A methionine sits on a helix of our target, a DUF2019 domain-containing protein from Aurantimonadaceae, offering a greasy side chain right beside a charged arginine. The starting binder, a nanobody of 117 residues, meets this helix with CDR2 and CDR3.

The target: MRPFNPAKATTEELVDYFAELGLLQEQAEIMSNQSKINRVVRRRFEVVKELKSRDGDALRLLIRYYDHQCAQVRLNAATATLALFPEAARRKIQEIAEWEAGPVALEASMRLHALDEGIFHPV

The starting nanobody: EVQLVESGGGLVQPGRSLTLSCAASGFSVSTAGMGWYRQAPGKQRELVAAIFKTKTYYADSVKGRFTISRDNAKNSIYLQMNSLRPEDTALYYCAAQLPSSDFWDYWGQGTQVTVSS

This is the structural model for those sequences.
Amino acid sequence: MRPFNPAKATTEELVDYFAELGLLQEQAEIMSNQSKINRVVRRRFEVVKELKSRDGDALRLLIRYYDHQCAQVRLNAATATLALFPEAARRKIQEIAEWEAGPVALEASMRLHALDEGIFHPV
Amino acid sequence: EVQLVESGGGLVQPGRSLTLSCAASGFSVSTAGMGWYRQAPGKQRELVAAIFKTKTYYADSVKGRFTISRDNAKNSIYLQMNSLRPEDTALYYCAAQLPSSDFWDYWGQGTQVTVSS
């Protein structure tokens, strides 16, 4: 992937890139390219960290992706915003675990388990 | 130290069955996402089946023919492969994703399955 400096991106560029990274993750999972999956996930963490470092409303913009056509984008957005919207985000993760096919549904199930067991702590 | 050791691969005729095993150490399979991946020569690795708690996933190409299972007492997972076809020929990998991770971090060495007349 190309170098990207999140601190120099506009908030809207970061929000757009967040969705793009979810699409890239889905594509890399279909292709079973684990190295690319890992890089895309790490880049998403950088984007989320930068959005959090801006005013408290920047990360809230990801709620627009709760109804995105791509389930991986929905899961990523709900997971990133669990601290902001605990009930709504959890509901979206539960919907993915229940109704989606493919690895994304299993990932959603694992996230719910980690929440319930206190392994994952949304911040 | 996390280890995953696959076994049970071999050469079989089309239409026959084979069971793959994966013994895990260093973590409990009951608390992890466990999966079988395969890679044929010149092709990309694909997820074949996965299990977490009671939820299972199967690739469309194997649904109805392959069954993933877990034995918590033996800390192992299995892949029952029925009605094998030549296109199932591949190196089969066991993989694990711990609940604290967003990654499939642990992989076995692979066991070869060859389906040929």
């Amino acid at each position: 992937m190309r170098p990207f400096n999140p601190a120099k991106a506009t908030t809207e560029e970061l929000v757009d890139y967040f969705a793009e990274l979810g699409l890239l993750q889905e594509q890399a999972e279909i292709m079973s390219n684990q190295s690319k999956i890992n890089r895309v996930v790490r880049r998403r963490f950088e984007v989320v960290k930068e959005l959090k470092s801006r005013d408290g409303d920047a990360l809230r913009l990801l709620i627009r992706y709760y109804d995105h056509q791509c389930a991986q984008v929905r899961l990523n957005a709900a997971t990133a915003t669990l601290a902001l919207f605990p009930e709504a985000a959890r509901r979206k993760i539960q919907e993915i675990a229940e109704w989606e096919a493919g690895p994304v549904a299993l990932e959603a199930s694992m996230r719910l388990h980690a929440l319930d067991e206190g392994i994952f702590h949304p911040v | 130290e996390v280890q995953l050791v696959e076994s049970g691969g071999g050469l079989v005729q089309p239409g026959r069955s084979l069971t793959l095993s994966c013994a895990a150490s260093g973590f409990s399979v009951s608390t992890a996402g466990m999966g079988w991946y395969r890679q044929a020569p010149g092709k990309q690795r694909e997820l074949v089946a996965a299990i977490f708690k009671t939820k299972t996933y199967y690739a469309d190409s194997v649904k109805g023919r392959f069954t993933i299972s877990r034995d918590n007492a033996k800390n192992s997972i299995y892949l029952q492969m029925n009605s094998l076809r030549p296109e199932d020929t591949a190196l089969y990998y066991c993989a694990a994703q711990l609940p604290s991770s967003d990654f499939w971090d642990y992989w076995g060495q692979g066991t070869q399955v060859t389906v040929s007349s």

Numbering runs sequentially along each chain, not by an antibody scheme. Every structure and verdict here comes from computation, and none from measurement. Each mutant is made from the template, the best nanobody so far, and compared with it.

Does tyrosine in place of Phe103 leave the target more firmly bound? This CDR3 phenylalanine rests against the target's Asn38, Val41, Arg42 and Phe45. No, the predicted hold is far weaker. The mutant has no reliable pose, so we can only suspect that the added hydroxyl fits this patch poorly.

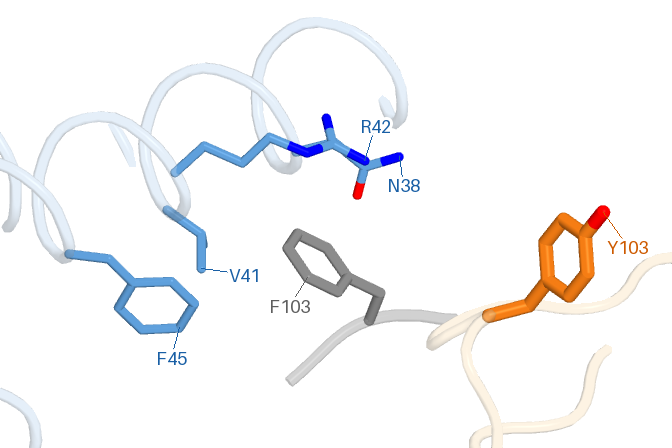
Tyrosine in place of Phe103, overlaid on the template's pose, with the old side chain gray, the new one orange, and target residues Asn38, Val41, Arg42 and Phe45 blue. Each close-up shows one of several predicted models, with close polar atoms joined by dashes; a bond that most other predictions lack is treated as absent in the text.

Can you tell me whether glycine in place of Ser101, a CDR3 residue with no lasting target contact, makes a weaker binder? Yes, a much weaker one in the prediction. No dependable arrangement emerges, perhaps because glycine lets the loop move too freely.

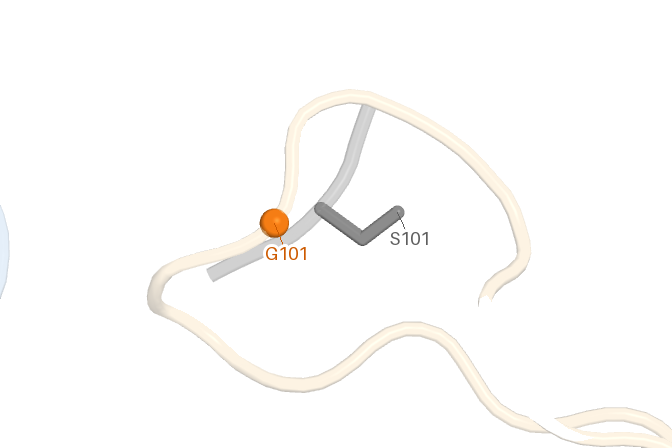
Glycine in place of Ser101, with no target residue near enough to draw.

Does tyrosine in place of Pro99, where CDR3 leans on the target's His113 and Ile119, hurt binding? Yes, predicted binding suffers badly. The nanobody's placement becomes uncertain, and the large ring may be hard to accommodate.

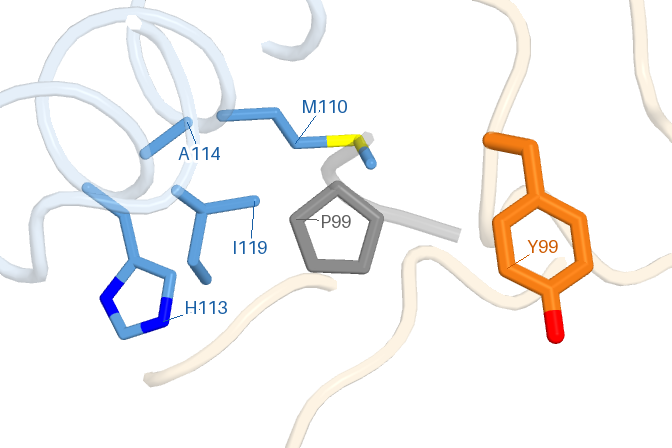
Tyrosine in place of Pro99, overlaid on the template's pose beside target Met110, His113, Ala114 and Ile119.

Would leucine in place of Phe103 grip more firmly than the ring does around the target's Val41 and Phe45? No, the modelled grip is far looser, and the pose is unresolved. Leucine is greasy but smaller and branched, which suggests that hydrophobicity alone is not enough.

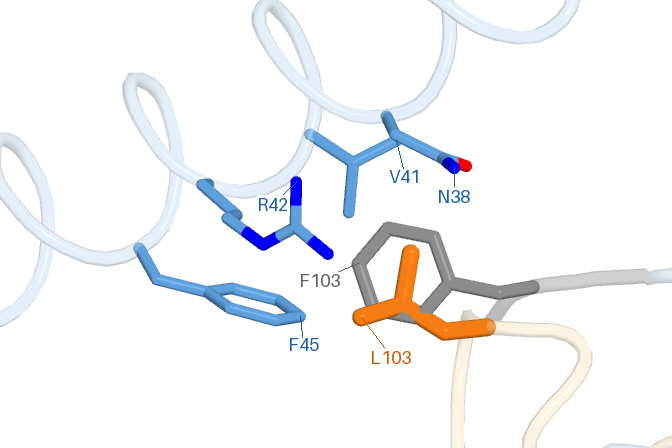
Leucine in place of Phe103, with target Asn38, Val41, Arg42 and Phe45.

Is the binder weaker with methionine in place of Gln97, the CDR3 residue lying against the target's Met110? Yes, it is predicted to be far weaker. There are no trustworthy contacts to inspect, though the position may prefer a polar tip.

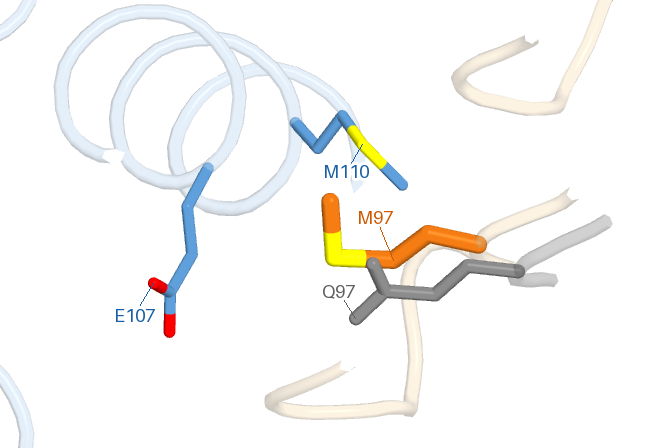
Methionine in place of Gln97, with target Glu107 and Met110.

Does it hurt to combine glycine in place of Ser101 with arginine in place of Asp102? The serine has no steady partner, while the aspartate touches the target's Phe45 and forms a salt bridge with its Arg111. Yes, computed binding falls sharply, with no settled pose. The two arginines might repel, but glycine was already costly alone, so we cannot assign the blame.

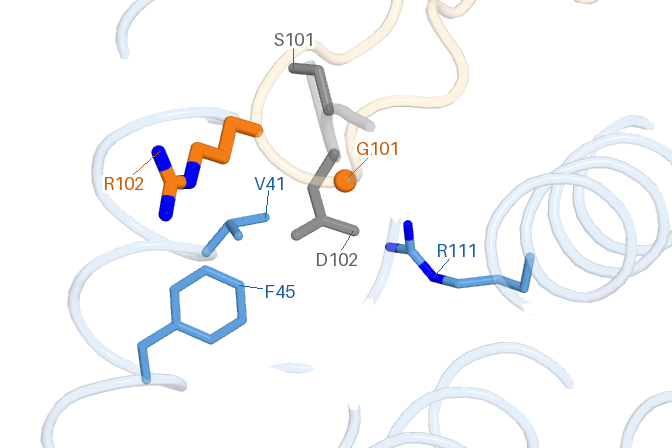
Glycine in place of Ser101 and arginine in place of Asp102, with target Val41, Phe45 and Arg111.

Is the target held more firmly with tyrosines in place of both Pro99 and Phe103? The proline meets its His113 and Ile119, and the phenylalanine its helix around Val41. No, less firmly, says the prediction. The pose is uncertain, leaving unexplained why the pair costs less than either mutation alone.

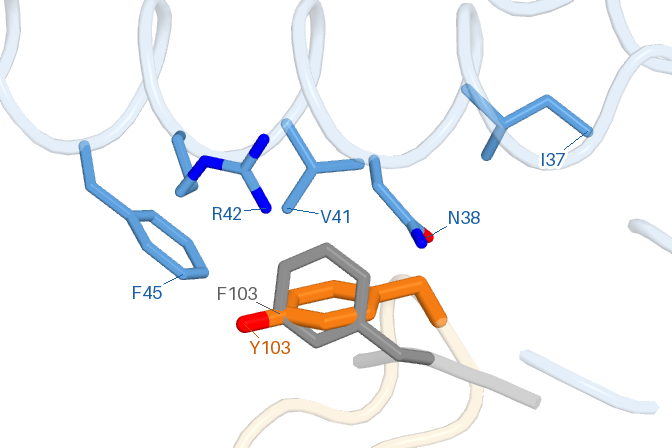
Tyrosine in place of Phe103 in the double mutant, with target Ile37, Asn38, Val41, Arg42 and Phe45.

Would you expect a weaker binder from methionine in place of Phe103, whose ring spans the target's Asn38, Val41, Arg42 and Phe45? Yes, it is modelled as weaker. Methionine keeps Asn38 and Val41 but gives up Arg42 and Phe45, and a new salt bridge from the binder's Asp102 to the target's Arg44 does not make up the difference. A flexible chain probably covers this helix less well than a flat ring.

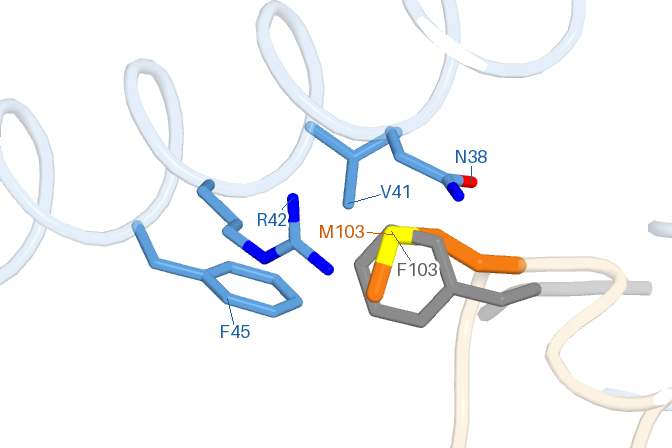
Methionine in place of Phe103, with target Asn38, Val41, Arg42 and Phe45.

Does lysine in place of Phe52 harm binding? This CDR2 ring nestles among the target's Leu106, Ser109, Met110 and His113. Yes, the predicted harm is large. No convincing complex forms, plausibly because a charge is expensive to bury against leucine and methionine.

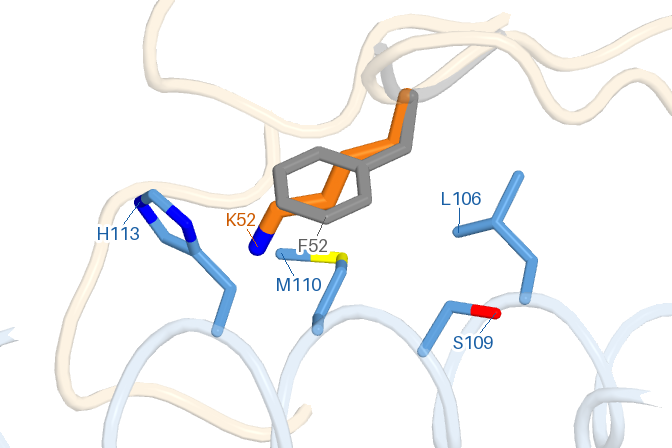
Lysine in place of Phe52, overlaid on the template's pose beside target Leu106, Ser109, Met110 and His113.

Does leucine in place of Ala50, a CDR2 residue that just grazes the target's Leu106, give a firmer hold? Yes, the predicted hold is firmer, and this mutant becomes the template. Leucine brushes both Pro103 and Leu106 of the target. It may fill spare hydrophobic space, although such light contacts explain the gain only partly.

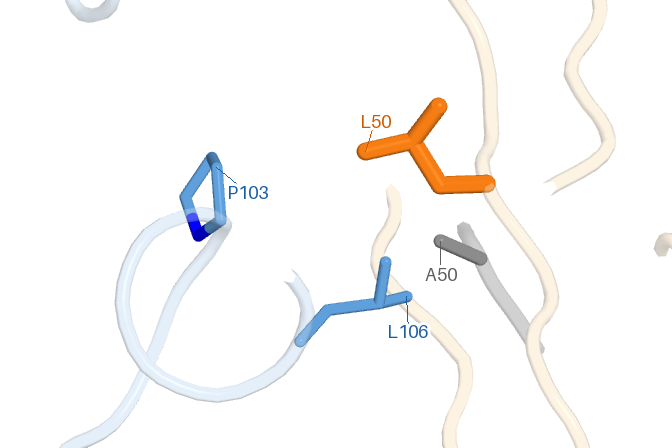
Leucine in place of Ala50, with target Pro103 and Leu106.

On this template, does tyrosine in place of Phe103, which now rests on the target's Val41 and Arg42, make a weaker binder? Yes, weaker by computation. Tyrosine keeps those neighbours and also reaches the target's Asn38 and Phe45, so the contacts do not explain the loss. Partly burying a hydroxyl may carry a cost.

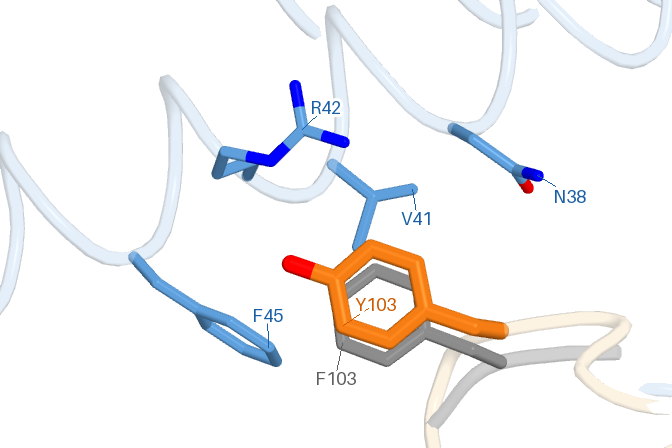
Tyrosine in place of Phe103, with target Asn38, Val41, Arg42 and Phe45.

Does binding suffer with tyrosine in place of Pro99 and threonine in place of Ser100? The proline presses on the target's Ile119, which the serine only skims. Yes, predicted binding declines. Tyrosine still meets Ile119, while threonine finds no steady partner. Extra bulk may shift the loop, but we cannot separate the two mutations.

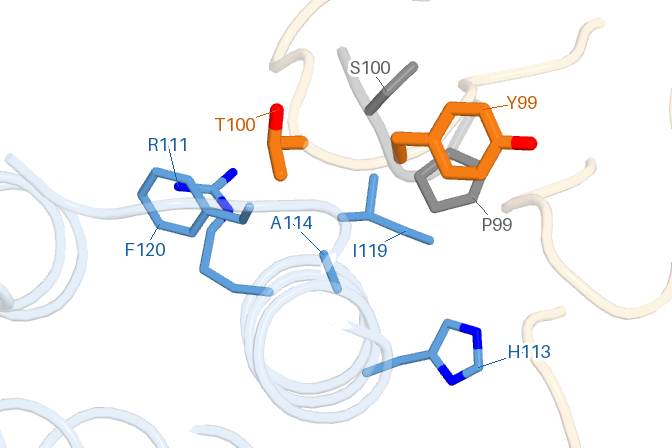
Tyrosine in place of Pro99 and threonine in place of Ser100, with target Arg111, His113, Ala114, Ile119 and Phe120.

Would arginine in place of Lys55, together with tyrosine in place of Pro99, tighten the hold? The CDR2 lysine hydrogen-bonds to the backbone of the target's Ala97 and lies along its Leu106 and Ser109, while the proline touches its Ile119. No, the expected hold is much looser, and the nanobody cannot be placed with confidence. Either larger side chain could crowd its surroundings.

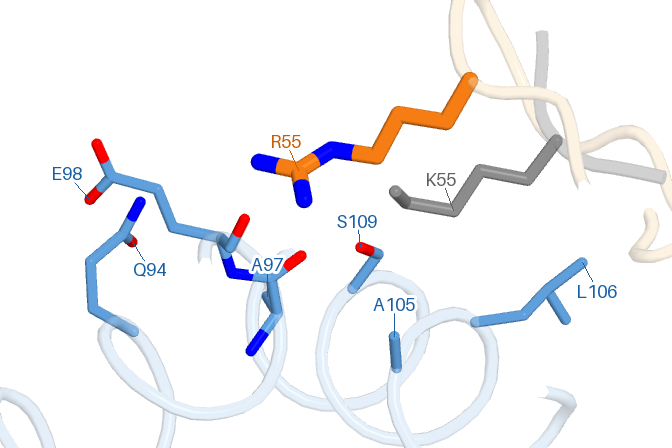
Arginine in place of Lys55, with target residues including Ala97, Glu98, Leu106 and Ser109.

Do leucine in place of Phe52 and valine in place of Asp102 weaken the binder? The ring covers the target's Leu106, Ser109, Met110 and His113, and the aspartate touches its Phe45 and pairs with its Arg111. Yes, greatly, in the prediction. No credible pose remains, and the cause could be the lost ring, the valine or both.

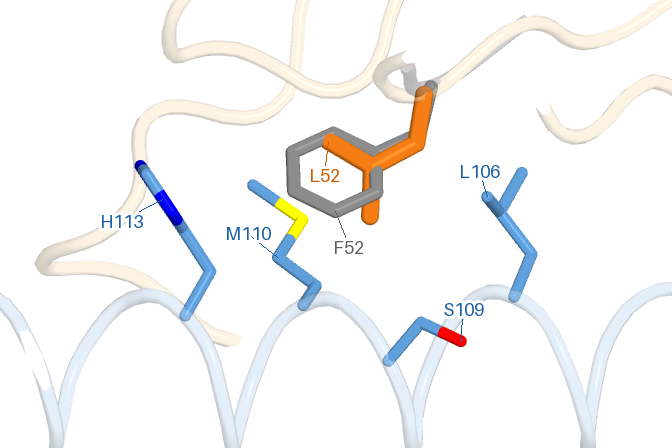
Leucine in place of Phe52, with target Leu106, Ser109, Met110 and His113.

Do arginine in place of Gln97 and tyrosine in place of Asp102 hurt binding? The glutamine sits against the target's Met110, and the aspartate against its Phe45, with the salt bridge to Arg111. No, they help predicted binding, and both enter the template.

The binder's Arg97 keeps Met110 and forms a salt bridge with the target's Glu107, despite the like charge of Arg111 nearby. Its Tyr102 lies against the target's Val41, Phe45, Thr79 and Arg111, and its Leu50 now settles onto the target's Leu106. A new charge pair and broader packing probably outweigh the lost bridge, but neither mutation can take the credit alone.

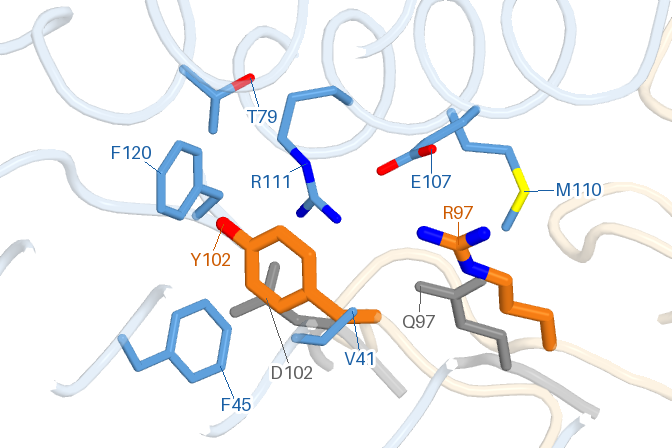
Arginine in place of Gln97 and tyrosine in place of Asp102, with target residues including Val41, Phe45, Thr79, Glu107, Met110 and Arg111.

Is the target bound more firmly with valine in place of Pro99? The proline now touches the target's His113 and makes a backbone hydrogen bond to its Arg111. Yes, more firmly as modelled, and valine joins the template. It lacks that hydrogen bond but contacts the target's Met110 as well as His113. A compact hydrophobic group seems to suit a spot where tyrosine may be too bulky.

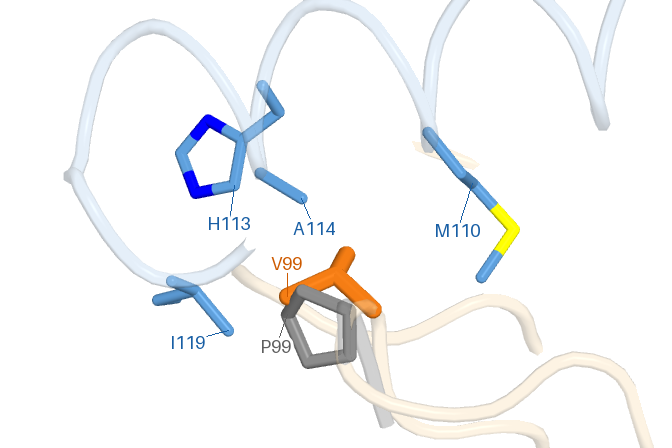
Valine in place of Pro99, with target Met110, His113, Ala114 and Ile119.

Can you say whether aspartate in place of Ser101, whose backbone now hydrogen-bonds to the target's Arg111, gives a weaker binder? Yes, it is predicted to be weaker. The backbone bond survives and the binder's Phe103 gains the target's Arg42, so the contacts offer no clear cause. No salt bridge appears, and the unpaired charge may unsettle the loop.

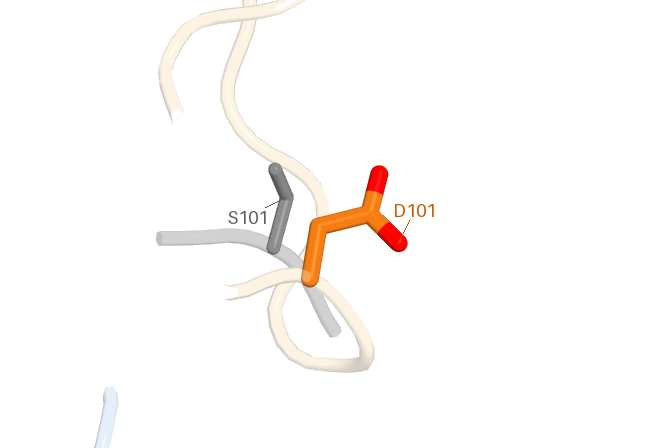
Aspartate in place of Ser101, with no target residue near enough to draw.

Does alanine in place of Leu50, which now sits against the target's Pro103 and Leu106, hurt binding? Yes, computed binding drops. Alanine scarcely reaches Leu106, and although the binder's Phe103 gains the target's Arg42, its Tyr37, Lys55 and Arg97 lose their packing against the target's Ser32, Ser109 and Glu107, respectively. Leucine apparently helps seat the wider interface.

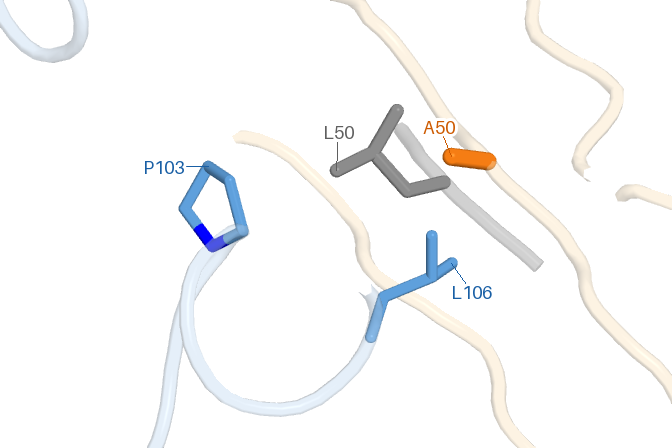
Alanine in place of Leu50, with target Pro103 and Leu106.

The best design overall therefore carries Leu50, Arg97, Val99 and Tyr102. It is predicted to bind far better than the starting nanobody, with moderate confidence in the modelled interface.

Its sequence: EVQLVESGGGLVQPGRSLTLSCAASGFSVSTAGMGWYRQAPGKQRELVALIFKTKTYYADSVKGRFTISRDNAKNSIYLQMNSLRPEDTALYYCAARLVSSYFWDYWGQGTQVTVSS

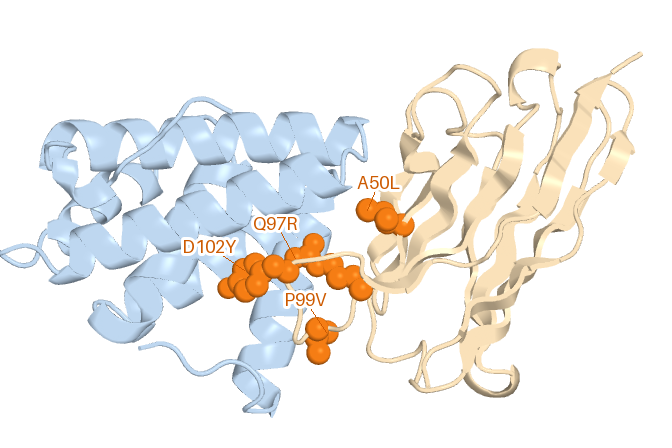
The final complex, with the target pale blue, the binder pale orange and the side chains that differ from the start as orange spheres.

So what does this target want? In CDR2, the predictions favor leucine at 50 against the target's Pro103 and Leu106, and phenylalanine at 52 against its Leu106, Met110 and His113. The binder's Lys53, Lys55 and framework Leu47 add hydrogen bonds, though none is tested alone. In CDR3, they favor compact valine at 99, phenylalanine at 103 against the target's Asn38 and Val41, and the pairing of arginine at 97, reaching the target's Glu107, with tyrosine at 102, against its Phe45 and Arg111.

On the binder, the predictions argue against alanine at 50, lysine at 52, methionine at 97, tyrosine at 99, and glycine or aspartate in place of Ser101. At 103, even close relatives of phenylalanine, namely tyrosine, leucine and methionine, are expected to bind less well.